Our target was an Hpt domain-containing protein from Andreprevotia, or possibly one domain of it, with this sequence: MFDPREELASIEATFVQLQQLLGMDMRGELLEAYFVTQDECLKRLAQALYAANSNEAVEAAHKLKGAAAQLGAAHMSVLCSQVEQHARAGRLDEVRRQWPPMSELAGQLGQALKR

The binder started out as this nanobody: QVQLQESGGGLVQAGGSLRLSCAASGTISSFYLMGWYRQAPGKERELVAGIFSSGLLLYADSVKGRFTISRDNAKNTVYLQMNSLKPEDTAVYYCAVIKQGESNIGELYQYWGQGTQVTVSS

Structure prediction before any mutation:
């Protein structure tokens, strides 16, 4: 349950603060790094679920959580945290249930922020 | 609280080198950005170099190719190697750590060191 407008506003607030701190616009570099990481981690997570590899699911979720936090993508960060916790507990059926909303949010971020 | 201690400043002739260090204490294992700023007399504080927790690096145009930022995660320490120093590099250099809020990752909190003087003579 998330509002894509709230997620985009959180990301924008992060960019505004970074512009003030750095005196430079880091939007392009941060978005490029983020989407490379998002694509890698989602692929790793899907493969981990197929192979029932809970340790790899933990690692992929943890990495995406950090990248989302760096971007200011608060909802993605929360989803990744929940996936990480379930994977650590071996509850891969819960991880699979969270895949559709995570994949949908990832697509929405790509549509809104790429190019 | 995060406490920051800079070292390595001093007087050097133009063309020389200095290496600044910033040792951080407290809960720094989850930083957002660590970096170096400088302020010359009568000027605004400006970013020199930074490193995100992801490893992404950034440099001010005026120092590219001459300065290198790096970190030692085991020591919670960030370094600034300054080569080919110019009189224009004379300033107080400040270490900064930026953290995100625990409840609101859209909020950034700044922690600053006391500064270390770098003086480059011609």
């Amino acid at each position: 349950m998330f509002d894509p407008r709230e997620e985009l506003a959180s990301i924008e607030a992060t960019f505004v603060q970074l512009q003030q701190l750095l005196g430079m616009d880091m939007r392009g570099e941060l978005l490029e790094a983020y989407f490379v990481t998002q694509d890698e981690c989602l692929k790793r997570l899907a493969q981990a679920l197929y192979a029932a590899n809970s340790n790899e699911a933990v690692e992929a979720a943890h990495k995406l959580k950090g990248a989302a936090a760096q971007l200011g993508a608060a909802h993605m960060s929360v989803l990744c945290s929940q996936v990480e916790q379930h994977a650590r507990a071996g509850r891969l059926d819960e991880v699979r249930r969270q895949w559709p909303p995570m994949s949908e949010l990832a697509g929405q971020l790509g549509q809104a922020l790429k190019r | 609280q995060v406490q920051l201690q800079e070292s390595g400043g001093g007087l050097v002739q133009a063309g020389g080198s200095l290496r600044l260090s910033c040792a951080a204490s407290g809960t720094i294992s989850s930083f957002y950005l660590m970096g170096w700023y400088r302020q010359a007399p009568g000027k605004e504080r400006e970013l020199v170099a930074g490193i995100f927790s992801s490893g992404l690096l950034l440099y001010a145009d005026s120092v590219k190719g001459r300065f290198t930022i790096s970190r030692d995660n085991a020591k919670n320490t960030v370094y600034l190697q300054m080569n080919s120093l110019k009189p224009e590099d004379t300033a107080v250099y400040y270490c900064a750590v930026i953290k995100q809020g625990e409840s609101n990752i859209g909020e950034l909190y700044q922690y600053w060191g006391q500064g270390t003087q770098v003086t480059v003579s011609s």

Every structure and every change in binding here was computed, and none was measured.

The first mutant was I105F, with residues numbered sequentially along each chain. Ile105, in the binder's CDR3, rested against the target's Ala69, Gly72 and Ala74. The mutation likely made the binder neither tighter nor looser than its parent, the starting design. Phenylalanine also reached target Ala73 and Ser77 and gained a backbone hydrogen bond to Thr14, but binder Leu108 lost its backbone bond to target Gln17. Those changes may have cancelled, and the parent stayed.

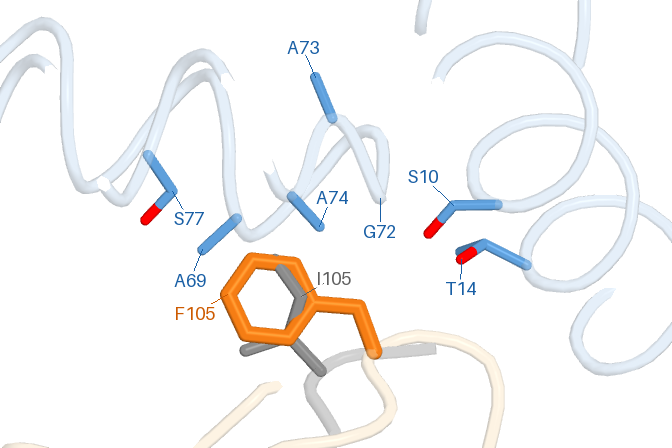
I105F near target Thr14, Ala69, Gly72, Ala74 and Ser77, with the old side chain in gray, the new one in orange and target residues in blue. Dashes in these pictures mark polar contacts in a single prediction; a bond that most other predictions lack is treated as absent in the text.

In CDR1, Tyr32 touched target Leu18 and Gln70 and hydrogen-bonded to the Gln70 backbone, while in CDR3 the backbone of Gly106 bonded to target Gln17. Consider Y32W+G106Y, which tended to worsen predicted binding. Tryptophan added target Thr14, and the new tyrosine bonded to target Ser10. However, binder Leu108 lost its bond to target Gln17 and its contact with Leu18, and binder Gln110 left target Leu21. The added bulk may have unseated CDR3, though neither mutation could be blamed alone.

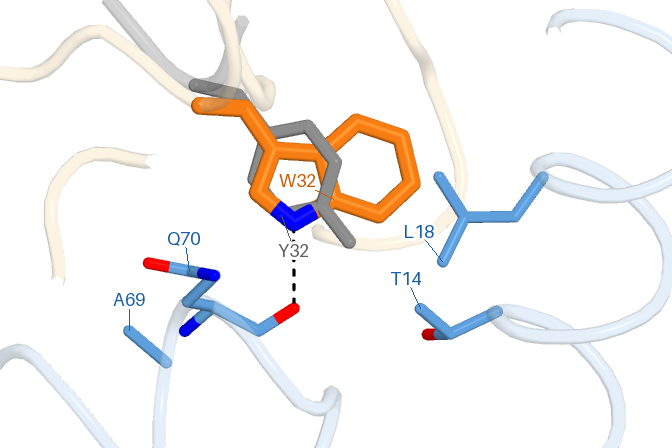
Y32W beside target Thr14, Leu18, Ala69 and Gln70.

Y32P changed only that CDR1 tyrosine, taking its ring away from target Leu18 and Gln70. There was reason to expect that this made binding neither stronger nor weaker. Proline touched only Gln70, and binder Phe52 and Ser54 lost their hold on that residue. Meanwhile, binder Leu33 and Leu58 met target Leu22, and binder Leu56 met target Glu29, which perhaps compensated. The parent kept its tyrosine.

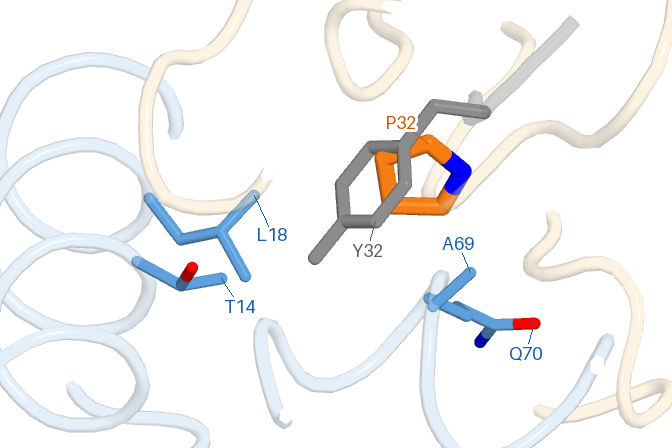
Y32P beside target Thr14, Leu18, Ala69 and Gln70.

Now to CDR2, where Phe52 lay against target Leu30 and Gln70. Introduce F52Y, and what you got was a large decline in predicted binding. The mutant could not be placed reliably on the target, so there were no new contacts to inspect. One possibility was that the extra hydroxyl had neither room nor a hydrogen-bond partner in a largely nonpolar spot.

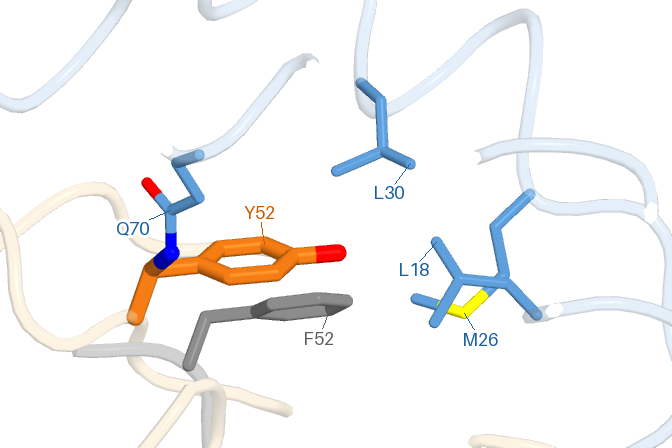
F52Y among target Leu18, Met26, Leu30 and Gln70.

Q110M replaced a CDR3 glutamine that leaned on target Leu21. It seemed from the prediction that this mutant bound more strongly than the parent. Methionine touched the same leucine, and no other contact changed. A nonpolar side chain probably suited that hydrocarbon surface better than an amide, which is costly to take out of water. This mutant became the parent.

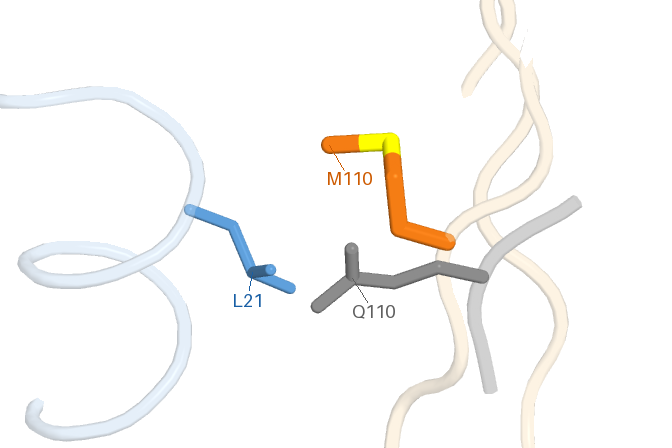
Q110M next to target Leu21.

I105F was then tried on the new parent, where binder Ile105 touched target Ala69 and Ala74. After the mutation, the binder likely bound as before. Phenylalanine added target Gly72 and Ser77 and a backbone bond to Thr14, while binder Gly106 lost its bond to target Gln17. It looked like another even trade, and isoleucine stayed.

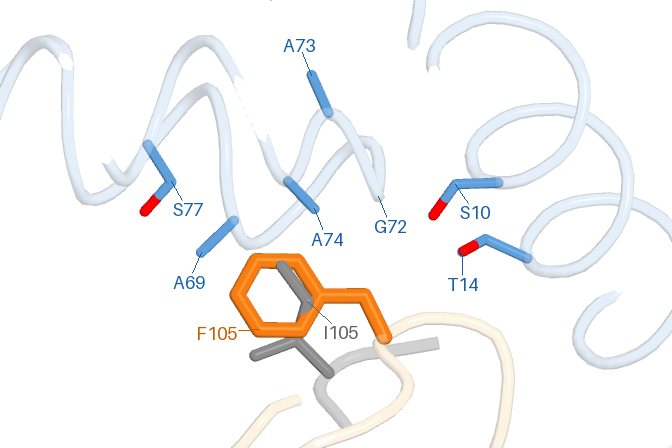
I105F with target Thr14, Ala69, Gly72, Ala74 and Ser77.

Next door, binder Gly106 met the target only through that backbone bond to Gln17. G106S likely made the nanobody a tighter binder than its parent. Serine preserved the bond and also touched target Ser10. A small side chain may have filled a gap, or steadied a loop that glycine left flexible. The parent now carried G106S+Q110M.

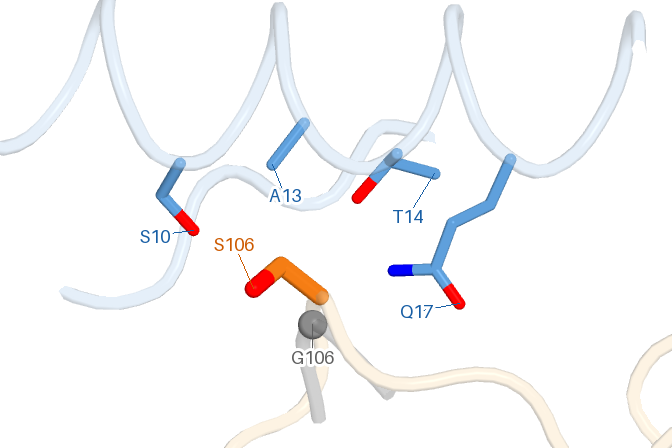
G106S alongside target Ser10, Ala13, Thr14 and Gln17.

In this parent, the binder's Phe52 nestled among target Met26, Leu30 and Gln70. Consider F52I, which tended to worsen binding sharply in the predictions. Isoleucine held on to Gln70 alone. Although hydrophobic, the shorter, branched side chain apparently could not span the distance to Met26 and Leu30 as the flat ring had.

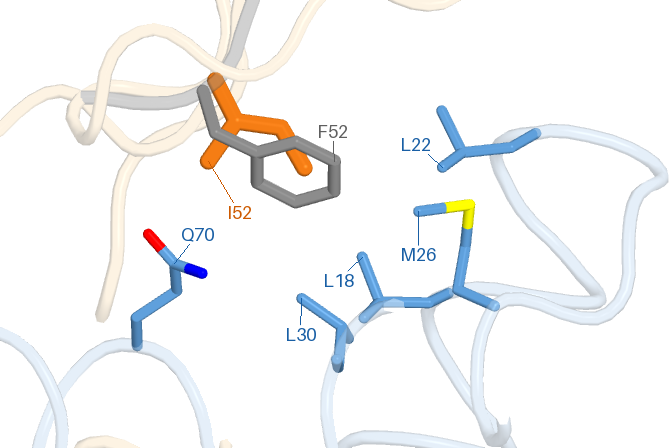
F52I among target Leu18, Leu22, Met26, Leu30 and Gln70.

Further along CDR2, Y59T replaced a tyrosine that only grazed target Met24. There was reason to expect binding that was neither stronger nor weaker. Threonine made no lasting contact with the target, so presumably there had been little to lose at this peripheral position. The parent was unchanged.

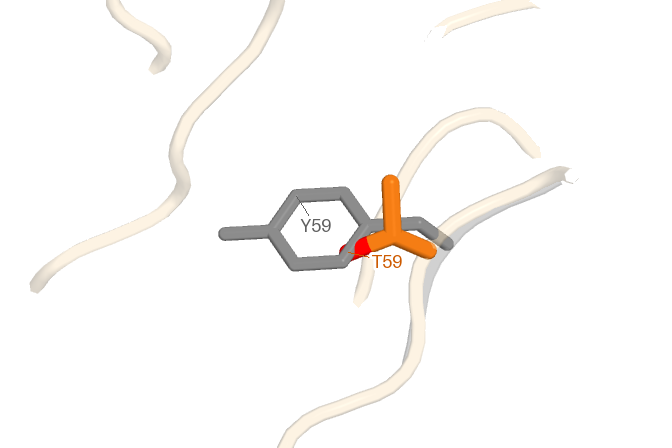
Y59T, with no target residue near enough to be drawn.

I105F came up again, now with serine as its neighbor, replacing an isoleucine that lay over target Ala69, Gly72 and Ala74. What you got was no real shift in predicted binding. The ring added target Ser77, and binder Ser106 moved from target Ser10 to Ala13 and Thr14. But binder Ser106 and Leu108 both lost their backbone bonds to target Gln17, which plausibly offset the extra packing. The mutation was left behind.

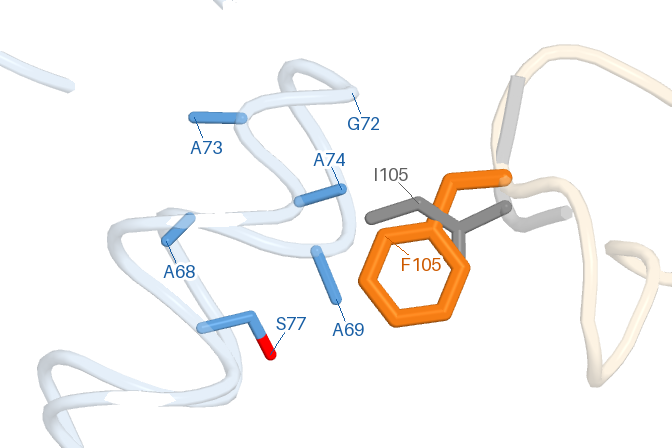
I105F against target Ala69, Gly72, Ala74 and Ser77.

L58A+M110I altered two loops at once: Leu58 in CDR2 had touched target Met26, and Met110 in CDR3 had touched target Leu21. As modelled, this mutant seemed to bind more strongly than the parent. Both new residues kept those partners. Binder Leu56 gained target Leu30, and binder Ser106 gained target Ala13 and Thr14 while losing its bond to Gln17. Alanine may have let CDR2 settle closer, or isoleucine may have fitted Leu21 more firmly, but their effects could not be separated. Both joined G106S in the new parent.

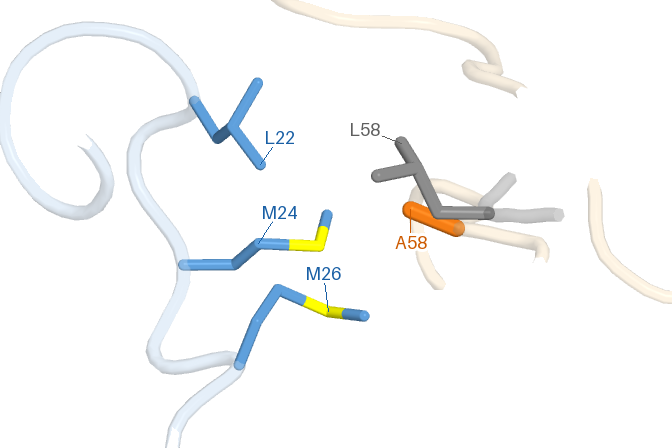
L58A near target Leu22, Met24 and Met26.

Leu108, in CDR3, lay across target Gln17, Leu18 and Leu21, with its backbone bonded to Gln17. After L108S, the binder likely bound far more loosely. Serine found no stable partner, and binder Ile105 abandoned target Ala69, Gly72 and Ala74 for the patch that leucine had covered. This suggested that Leu108 was a hydrophobic anchor, holding the loop in position on the target helix.

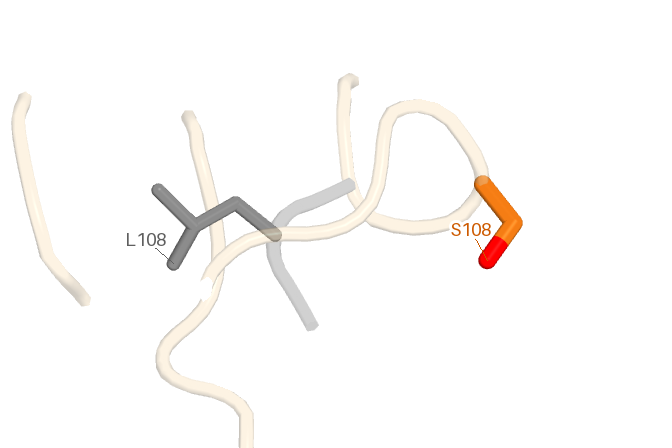
L108S, with the old binder laid onto the new pose and no target residue near enough to be drawn.

Ile98, also in CDR3, pressed on target Leu21. I98F likely made the nanobody a looser binder than its parent. Phenylalanine kept Leu21 and reached target Leu22, while binder Ser106 exchanged packing for hydrogen bonds at target Ser10 and Thr14. The contacts did not explain the decline, though the ring may have crowded its neighbors.

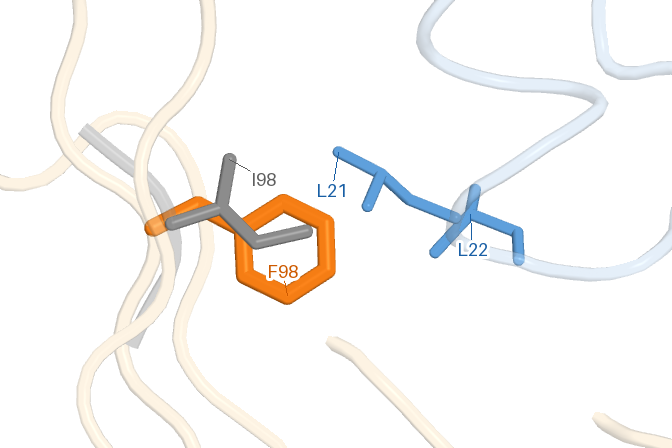
I98F next to target Leu21 and Leu22.

Then came two binder serines: Ser54 in CDR2, hydrogen-bonded to target Gln70, and Ser106 in CDR3, against target Ser10, Ala13 and Thr14. Consider S54N+S106T, which tended to leave predicted binding alone. Asparagine maintained the bond, threonine touched only Ser10, and binder Phe52 lost contact with target Gln70. These modest polar swaps appeared tolerable, at least together, but neither was carried forward.

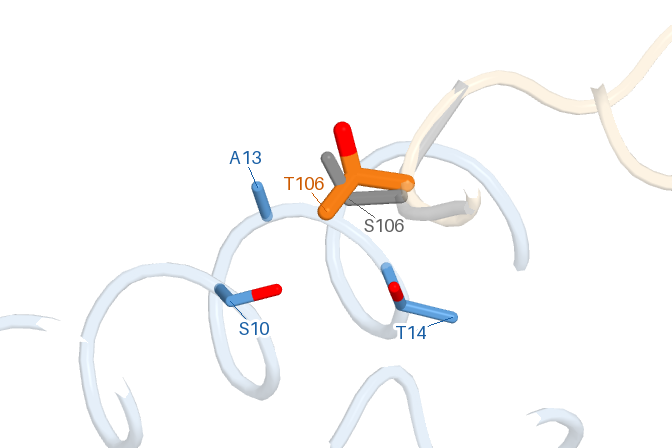
S106T alongside target Ser10, Ala13 and Thr14.

F52L returned to the CDR2 ring, which by now touched target Leu18, Met26, Leu30 and Gln70. There was reason to expect that the mutation made binding weaker. Leucine retained Met26 and Gln70 but lost Leu18 and Leu30, and a new backbone bond from binder Ser54 to target Gln70 apparently did not make up for that. Again, an aliphatic side chain seemed to cover this patch less fully than the ring.

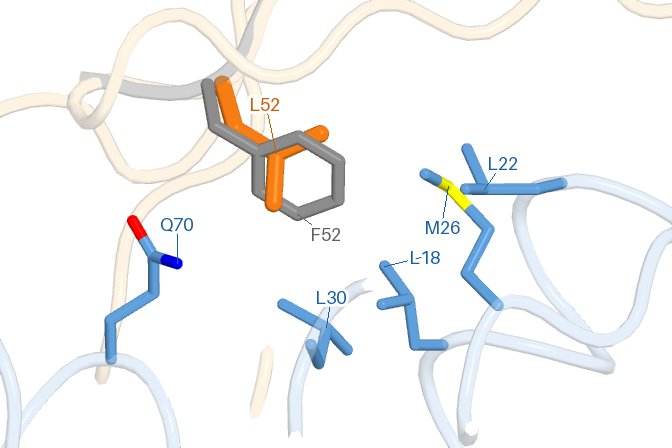
F52L among target Leu18, Leu22, Met26, Leu30 and Gln70.

Binder Ile110 sat on target Leu21. Introduce I110V, which removed a single carbon, and what you got was a steep decline in predicted binding. Valine still touched Leu21, while binder Ser106 left target Ala13 and Thr14 and regained its bond to Gln17. Valine may have covered the leucine less snugly, but the contacts hardly accounted for so large an effect.

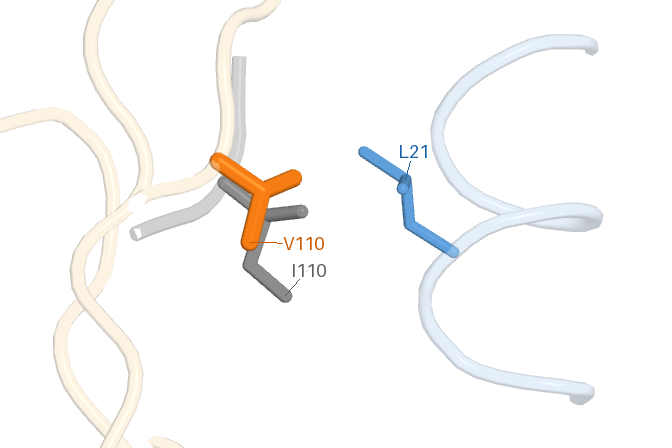
I110V next to target Leu21.

S106A took the hydroxyl off the binder serine that lay against target Ser10, Ala13 and Thr14. It seemed from the prediction that this mutant bound about as strongly as the parent. Alanine touched only Ser10, which suggested that having a small side chain here mattered more than having a hydroxyl. Serine stayed.

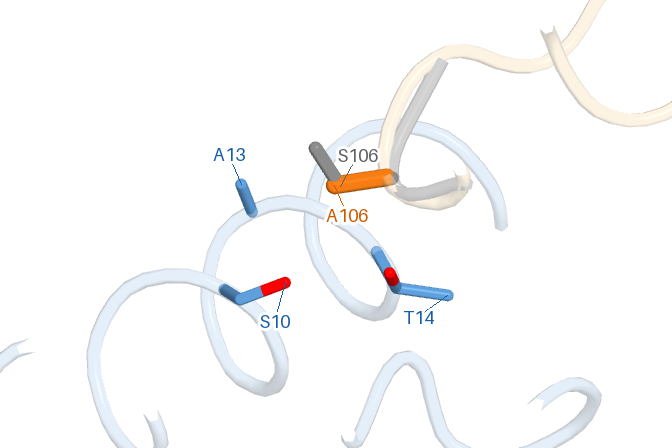
S106A alongside target Ser10, Ala13 and Thr14.

The best design overall therefore carried L58A+G106S+Q110I relative to the start. It was predicted to bind far better than the starting nanobody, with a confidently modelled interface, and this was its sequence: QVQLQESGGGLVQAGGSLRLSCAASGTISSFYLMGWYRQAPGKERELVAGIFSSGLLAYADSVKGRFTISRDNAKNTVYLQMNSLKPEDTAVYYCAVIKQGESNISELYIYWGQGTQVTVSS

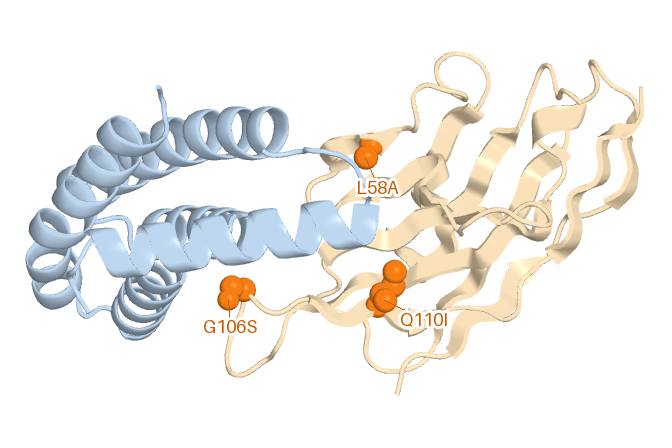
The whole final complex, with the target in pale blue, the binder in pale orange and the side chains that differ from the start as orange spheres.

So what did this target want from a binder? Above all, the predictions favored well-fitted hydrophobic side chains on two patches. Target Leu21 was covered by binder Ile98, Leu108 and Ile110. At binder position 110, methionine was preferred to glutamine, and isoleucine strongly to valine. The patch formed by target Leu18, Met26, Leu30 and Gln70 favored phenylalanine at binder position 52 over every replacement tried.

Around that core, the modelled binder hydrogen-bonded to target Gln70 through Tyr32 and Ser54, although Tyr32 could give way to proline. Binder Tyr37 and Gln100 bonded to the target backbone and were never varied. The predictions favored a small side chain at binder position 106, and alanine at 58 when it came with Ile110, while a ring at 105 brought no gain. What they argued against was a small polar residue at 108, a ring at 98, a shortened side chain at 110, added bulk at 32 and 106 together, and either removing the ring at 52 or giving it a hydroxyl.